The target is the twitching motility protein PilT from Bacteroidota: MNGRFLLDTNAVIGLLSGNAALLQLLKGAKWIGISVIVELEFLSFPQLSDSDAKLFAQFKSRVETISLDSTNEDLLQNIVRIRQKSKIKLPDAIIAATAMNENAALVSNDVSFNRIDHLNLLTF

The starting design is a 63-residue minibinder: MDEEDITEDFLLFLLAVNDRAIERLEERNGGGDEGDDSLIDDFEEAREIILEMLEELEEEEQQ

Structure prediction before any mutation:
């Protein structure tokens, strides 16, 4: 594989919590990214402590956060296509389209992503 | 340039997070909670994997 991984929110949590299967999956990683949606979801947890927010900031500084930019017409078109074909929720469609546009495997245990054609989905 | 890639610095970050988690659980587990022992074992397994990844990265750089 090309060593490029995009993490969903639960994968970020797993990685920061010492999930061994996830670490094994990421052996040889050259690029790790998240969608800005993942940042929003993480920081929106109602019981998020200051230390959790600080930990996330340290994690974020070492990975790439992919913005949702209205001038990125390819990304927007792919989000719309995924939404129309898959009946998947908009945040998940954004995450999946981001992984595909970044030529990365999406790391997630959410089986709803299996419905998306051409998505390289890796479970842990 | 070189591999200031996220691989080594990222792995050192994960190792630090993992070690801090073990340290905090050991401080709390002075009372012997079985749930905490299982969590410590999980973090110790993760720690070994992170160390393996760091060793593999070093070997690749020497080749």
């Amino acid at each position: 594989m090309n060593g490029r991984f995009l993490l969903d929110t639960n994968a970020v949590i797993g990685l920061l919590s010492g999930n061994a299967a996830l670490l094994q999956l990421l052996k040889g990683a050259k690029w790790i990214g998240i969608s800005v949606i993942v940042e929003l979801e993480f920081l929106s947890f109602p019981q998020l402590s200051d230390s959790d927010a600080k930990l996330f900031a340290q994690f974020k500084s070492r990975v790439e956060t992919i913005s949702l930019d209205s001038t990125n017409e390819d990304l927007l078109q792919n989000i719309v296509r995924i939404r129309q074909k898959s009946k998947i929720k908009l945040p998940d469609a954004i995450i999946a389209a981001t992984a595909m546009n970044e030529n990365a495997a999406l790391v997630s245990n959410d089986v709803s992503f299996n419905r998306i054609d051409h998505l390289n989905l890796l479970t842990f | 340039m070189d591999e200031e890639d996220i691989t080594e610095d990222f792995l050192l970050f994960l190792l630090a997070v993992n070690d801090r988690a073990i340290e905090r659980l050991e401080e709390r587990n002075g009372g012997g909670d079985e749930g905490d022992d299982s969590l410590i074992d999980d973090f110790e397994e993760a720690r070994e994997i992170i160390l393996e990844m760091l060793e593999e990265l070093e070997e690749e750089e020497q080749q």

The site is a largely hydrophobic surface of the target, built from L15, L16, L23, I32, L55, F59 and V63, with positive charges at K27 and R62. The binder meets it with two helices. Helix 1 lays F10, F13, L14 and V17 against the surface and pairs D9 with the target's R62. Helix 2 follows the target from S17 to K27, where the binder's E52 forms a salt bridge. Nothing here is measured: the structures and the effects on binding are all computed predictions.

## Design 1: F13W

The F13W variant shows a gain in predicted binding over the starting design. In helix 1, F13 rests against the target's L16, L55, Q58, F59 and R62. Tryptophan keeps these neighbours and adds a hydrogen bond to Q58. The indole probably suits the spot because it combines a broad nonpolar face with an NH donor. Elsewhere, the binder's I6 and I49 gain contact with the target's K30 and K27, respectively. This design becomes the running best.

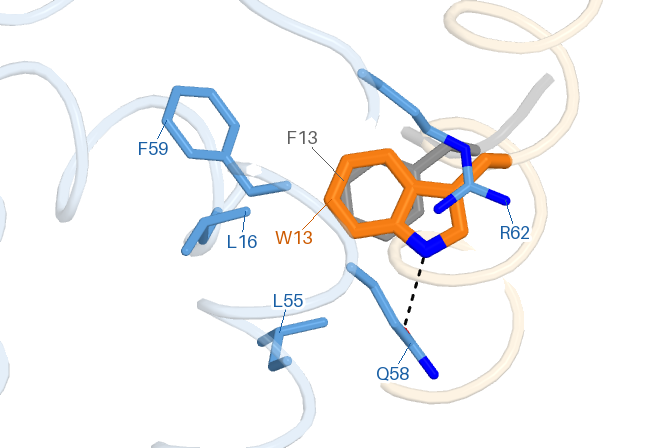
F13W beside target L16, L55, Q58, F59 and R62, with the old side chain gray, the new one orange and target residues blue. Only one of the repeated predictions is pictured each time, with dashes for its possible hydrogen bonds; the text counts only contacts that most of the models share.

## Design 2: D42N

With the running best as the baseline, D42N leaves predicted affinity about level. Aspartate and asparagine alike only graze the target's G18 from helix 2, so the charge seems to matter little here. D42 stays.

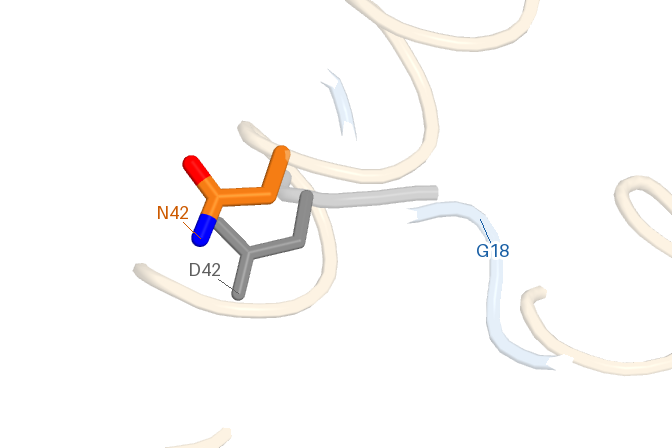
D42N near target G18.

## Design 3: W13Y

With W13Y, the binder is expected to bind less avidly. Tyrosine touches the same target residues as tryptophan, but hydrogen bonds to the backbone of L55 instead of to Q58. The binder's I6 also loses its packing and backbone hydrogen bond with the target's K30, and I49 parts from K27. Since tryptophan outdoes both phenylalanine and tyrosine, its larger ring or the placement of its donor probably matters. W13 stays.

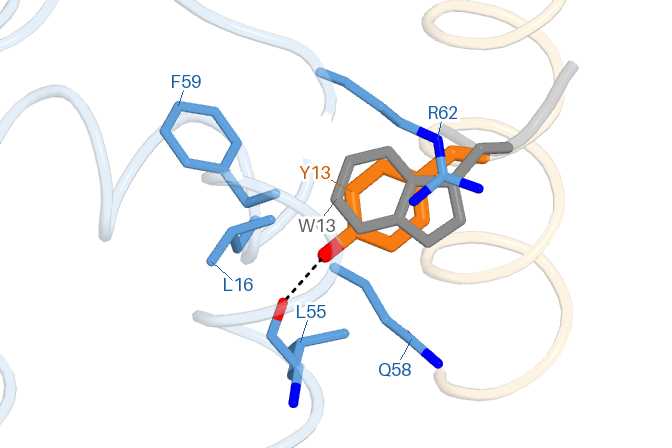
W13Y among target L16, L55, Q58, F59 and R62.

## Design 4: E45D

Modelled binding after E45D remains comparable. E45 in helix 2 lies against the target's A20, which the shorter aspartate scarcely reaches. That contact appears to contribute little, and the edit is not kept.

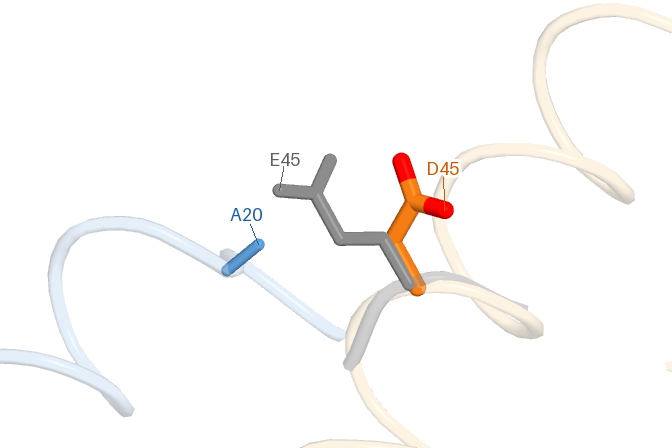
E45D next to target A20.

## Design 5: E52R

In terms of predicted binding, E52R is a step backward. The salt bridge from helix 2 to the target's K27 gives way to two positive charges close together, and repulsion is a likely cause of the loss. The binder's I6 and I49 also lose their packing against the target's K30 and K27. E52 stays.

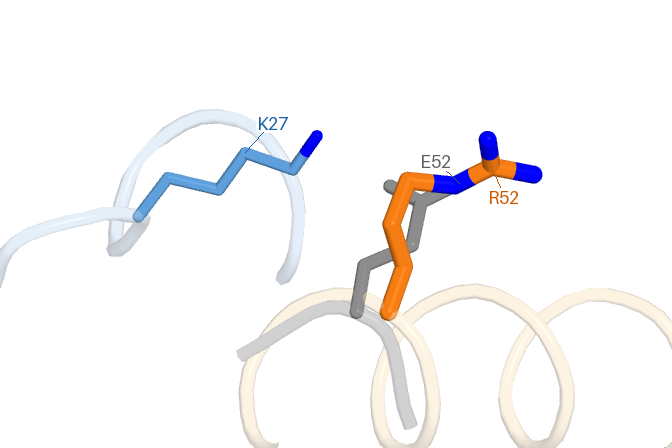
E52R facing target K27.

## Design 6: D9F

For the D9F variant, the computed result is a large loss relative to the running best. Phenylalanine in helix 1 can lean on the target's R62 but cannot balance its charge as aspartate does. The binder's I6 also lets go of the target's A29 and K30. New contacts, from binder F10 to target L15 and binder M53 to target L26, do not compensate. The salt bridge appears valuable, although the bulky ring may do harm of its own. D9 stays.

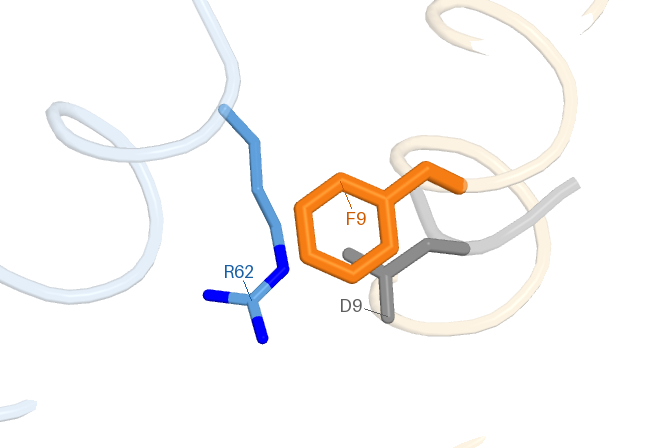
D9F against target R62.

## Design 7: F43R

Relative to the running best, F43R raises predicted affinity. F43 in helix 2 lies on the target's S17 and G18. Arginine still packs against S17 and adds hydrogen bonds to the backbone of the target's L16 and S17. Exposed backbone carbonyls are good partners for a guanidinium group and get no such bonds from a phenyl ring, which plausibly explains the gain. The running best is now F13W+F43R.

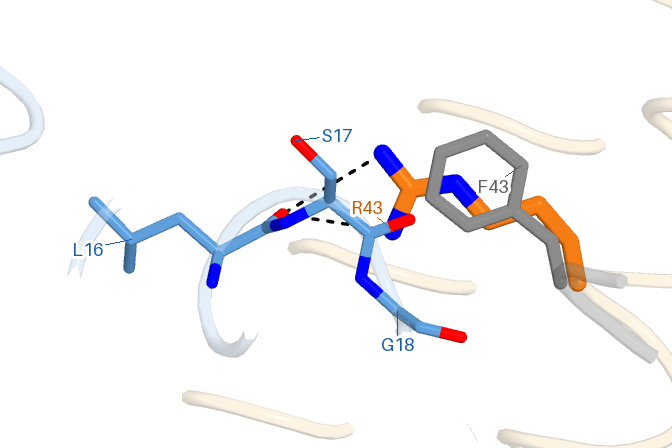
F43R alongside target L16, S17 and G18.

## Design 8: E52Q

With E52Q, the binder is predicted to bind much as before. Glutamine still lies against the target's K27 and replaces the salt bridge with a hydrogen bond. A neutral acceptor thus seems sufficient, which suggests that E52R suffers more from what arginine brings than from the missing acid. The edit is not kept.

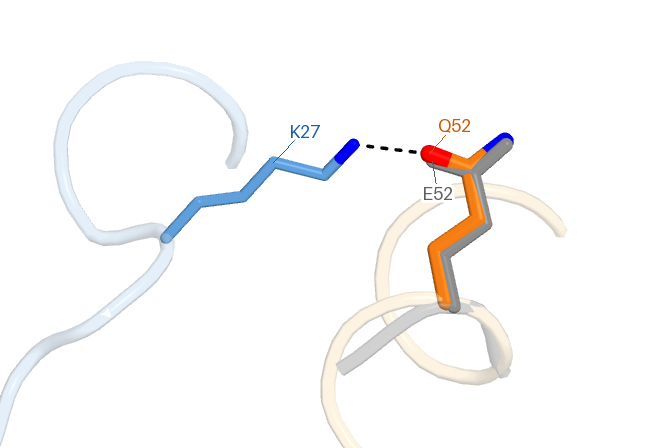
E52Q beside target K27.

## Design 9: E4I

Computed binding after E4I is little changed. Near the start of helix 1, the binder's E4 forms a salt bridge with the target's R4 and rests on its W31. Isoleucine gives up both and only brushes the target's K30. A salt bridge at the edge of the interface can apparently be dispensable. E4 stays.

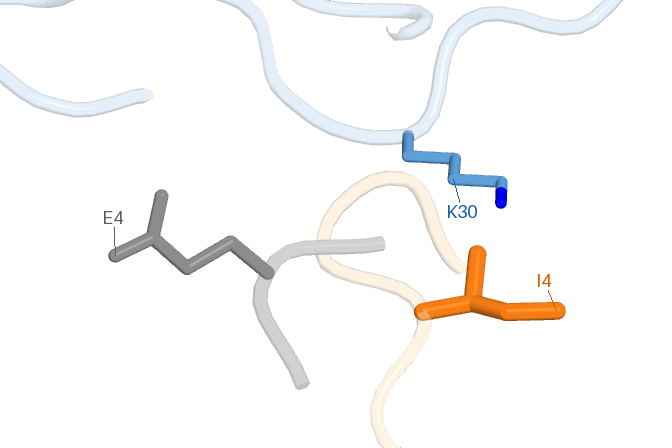
E4I near target K30, with the old binder laid onto the new pose.

## Design 10: I49R

For predicted binding, I49R is a long step backward. I49 in helix 2 fits against the target's A20, L23 and Q24, whereas arginine keeps only L23. The binder's I6 also loses its hold on the target's K30 and I32, and a new salt bridge from binder E56 to target K27 does not make up the difference. A long, charged side chain is probably a poor match for this mostly nonpolar patch. I49 stays.

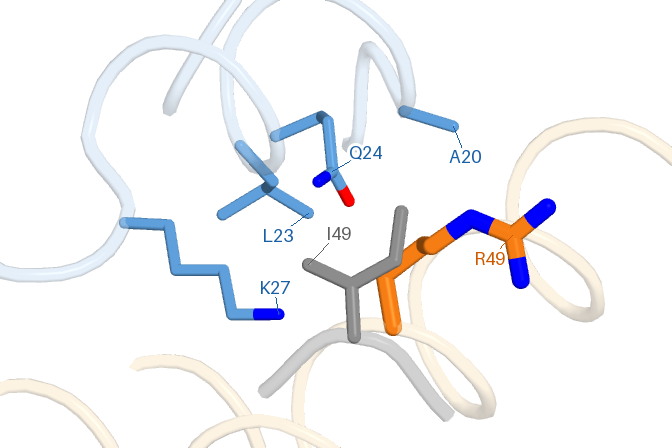
I49R with target A20, L23, Q24 and K27.

## Design 11: I50V

The I50V variant shows a loss in modelled binding. Both side chains reach from helix 2 to the target's L23, so a change of partner does not explain it. Valine is one carbon smaller and may fill the space less snugly. I50 stays.

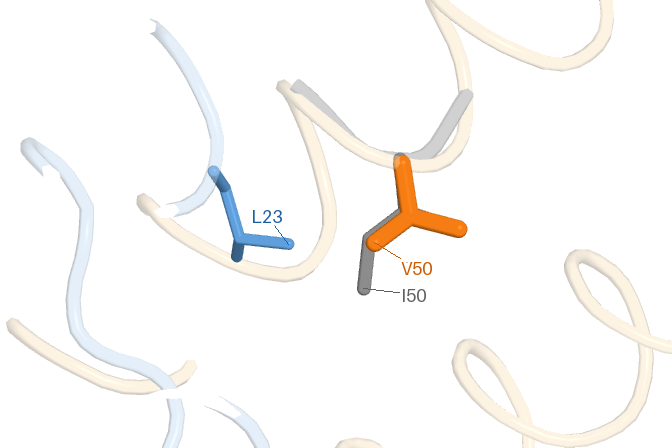
I50V against target L23.

## Design 12: E52D

Against the running best, E52D keeps predicted affinity at about baseline. Aspartate gives up glutamate's packing on the target's K27 but retains the salt bridge, perhaps because the flexible lysine can reach either acid. E52 again stays.

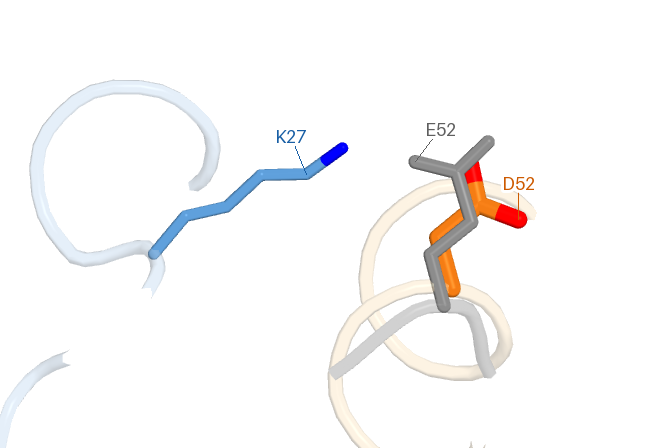
E52D facing target K27.

## Design 13: T7M

With T7M, the binder is expected to bind more avidly. T7 in helix 1 has no consistent partner on the target, whereas methionine extends across its A29, K30, W31 and I32. The binder's E3 gains contact with target K30, and F10 with target L15, while I6 loses its contacts with target A29 and K30. The long, flexible, nonpolar side chain seems to take over from I6 and cover more of this surface. The running best is now T7M+F13W+F43R.

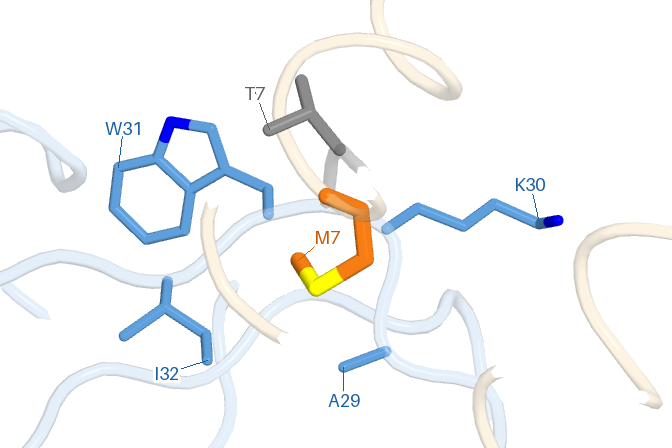
T7M across target A29, K30, W31 and I32.

## Design 14: L57V

Predicted binding after L57V remains comparable. Neither side chain at this helix 2 position stays in contact with the target, consistent with the lack of effect. L57 stays.

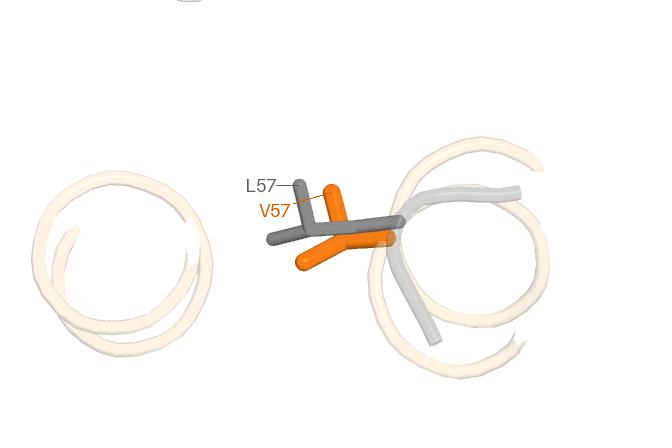
L57V, with no target residue close enough to be drawn.

## Design 15: I50L

In terms of computed binding, I50L is neither a clear gain nor a clear loss. Leucine meets the target's L23 just as isoleucine does. Taken with the loss for valine, this suggests that nonpolar volume matters more here than the position of the branch. The edit is not kept.

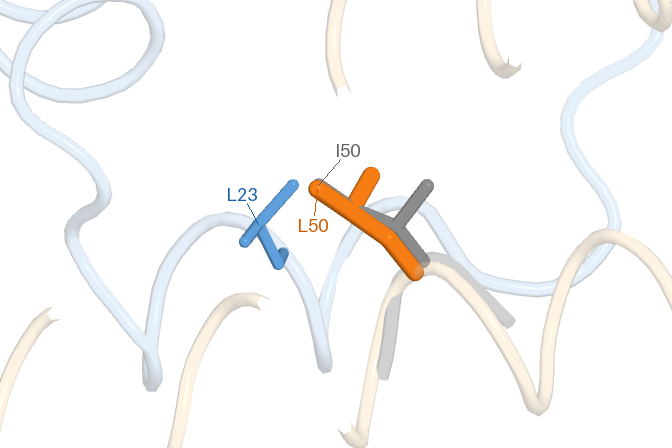
I50L against target L23.

## Design 16: R43S

For the R43S variant, predicted binding falls below the running best. Serine hardly reaches the target's S17 and G18, and the hydrogen bonds to the backbone of L16 and S17 disappear, as does the contact of binder E3 with target K30. Polarity alone seems insufficient: phenylalanine lacks a donor, serine lacks reach, and arginine has both. R43 stays.

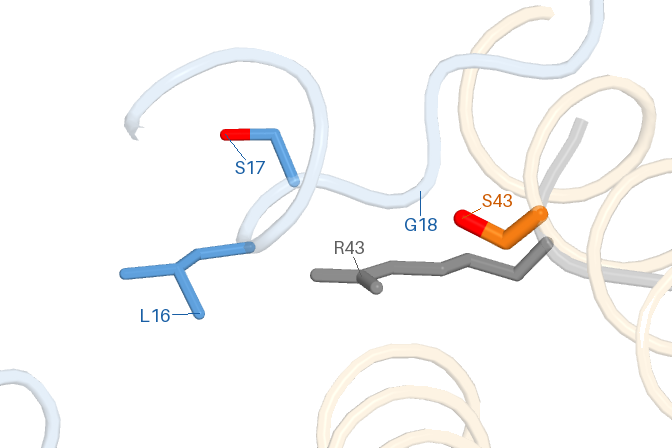
R43S near target L16, S17 and G18.

## What the target favors

The best design overall is T7M+F13W+F43R, with a confidently modelled interface and predicted binding far better than at the start: MDEEDIMEDFLLWLLAVNDRAIERLEERNGGGDEGDDSLIDDREEAREIILEMLEELEEEEQQ

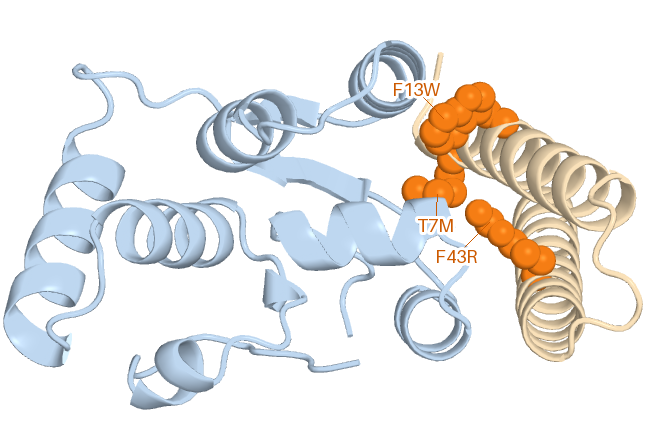
The final complex, with the target pale blue, the binder pale orange and the side chains that differ from the start as orange spheres.

On binder helix 1, the predictions favor methionine at 7 to cover the target's A29 to I32, an acid at 9 to pair with its R62, and tryptophan at 13 to pack on its hydrophobic surface and hydrogen bond to Q58. The binder's F10, L14 and V17 complete this nonpolar face, though their alternatives are untested.

On helix 2, they favor a long hydrogen bond donor, arginine, at 43 for the backbone of the target's L16 and S17. Around the target's L23, they favor isoleucine at 49 and isoleucine or leucine at 50. Position 52 accepts an acid or glutamine opposite the target's K27, and positions 4, 42, 45 and 57 tolerate the edits tried.

The predictions most strongly disfavor replacing the acid at 9 with an aromatic ring and putting arginine into the nonpolar contact at 49. They also count against a smaller ring at 13, a short side chain at 43 or 50, and a positive charge at 52 facing the target's K27.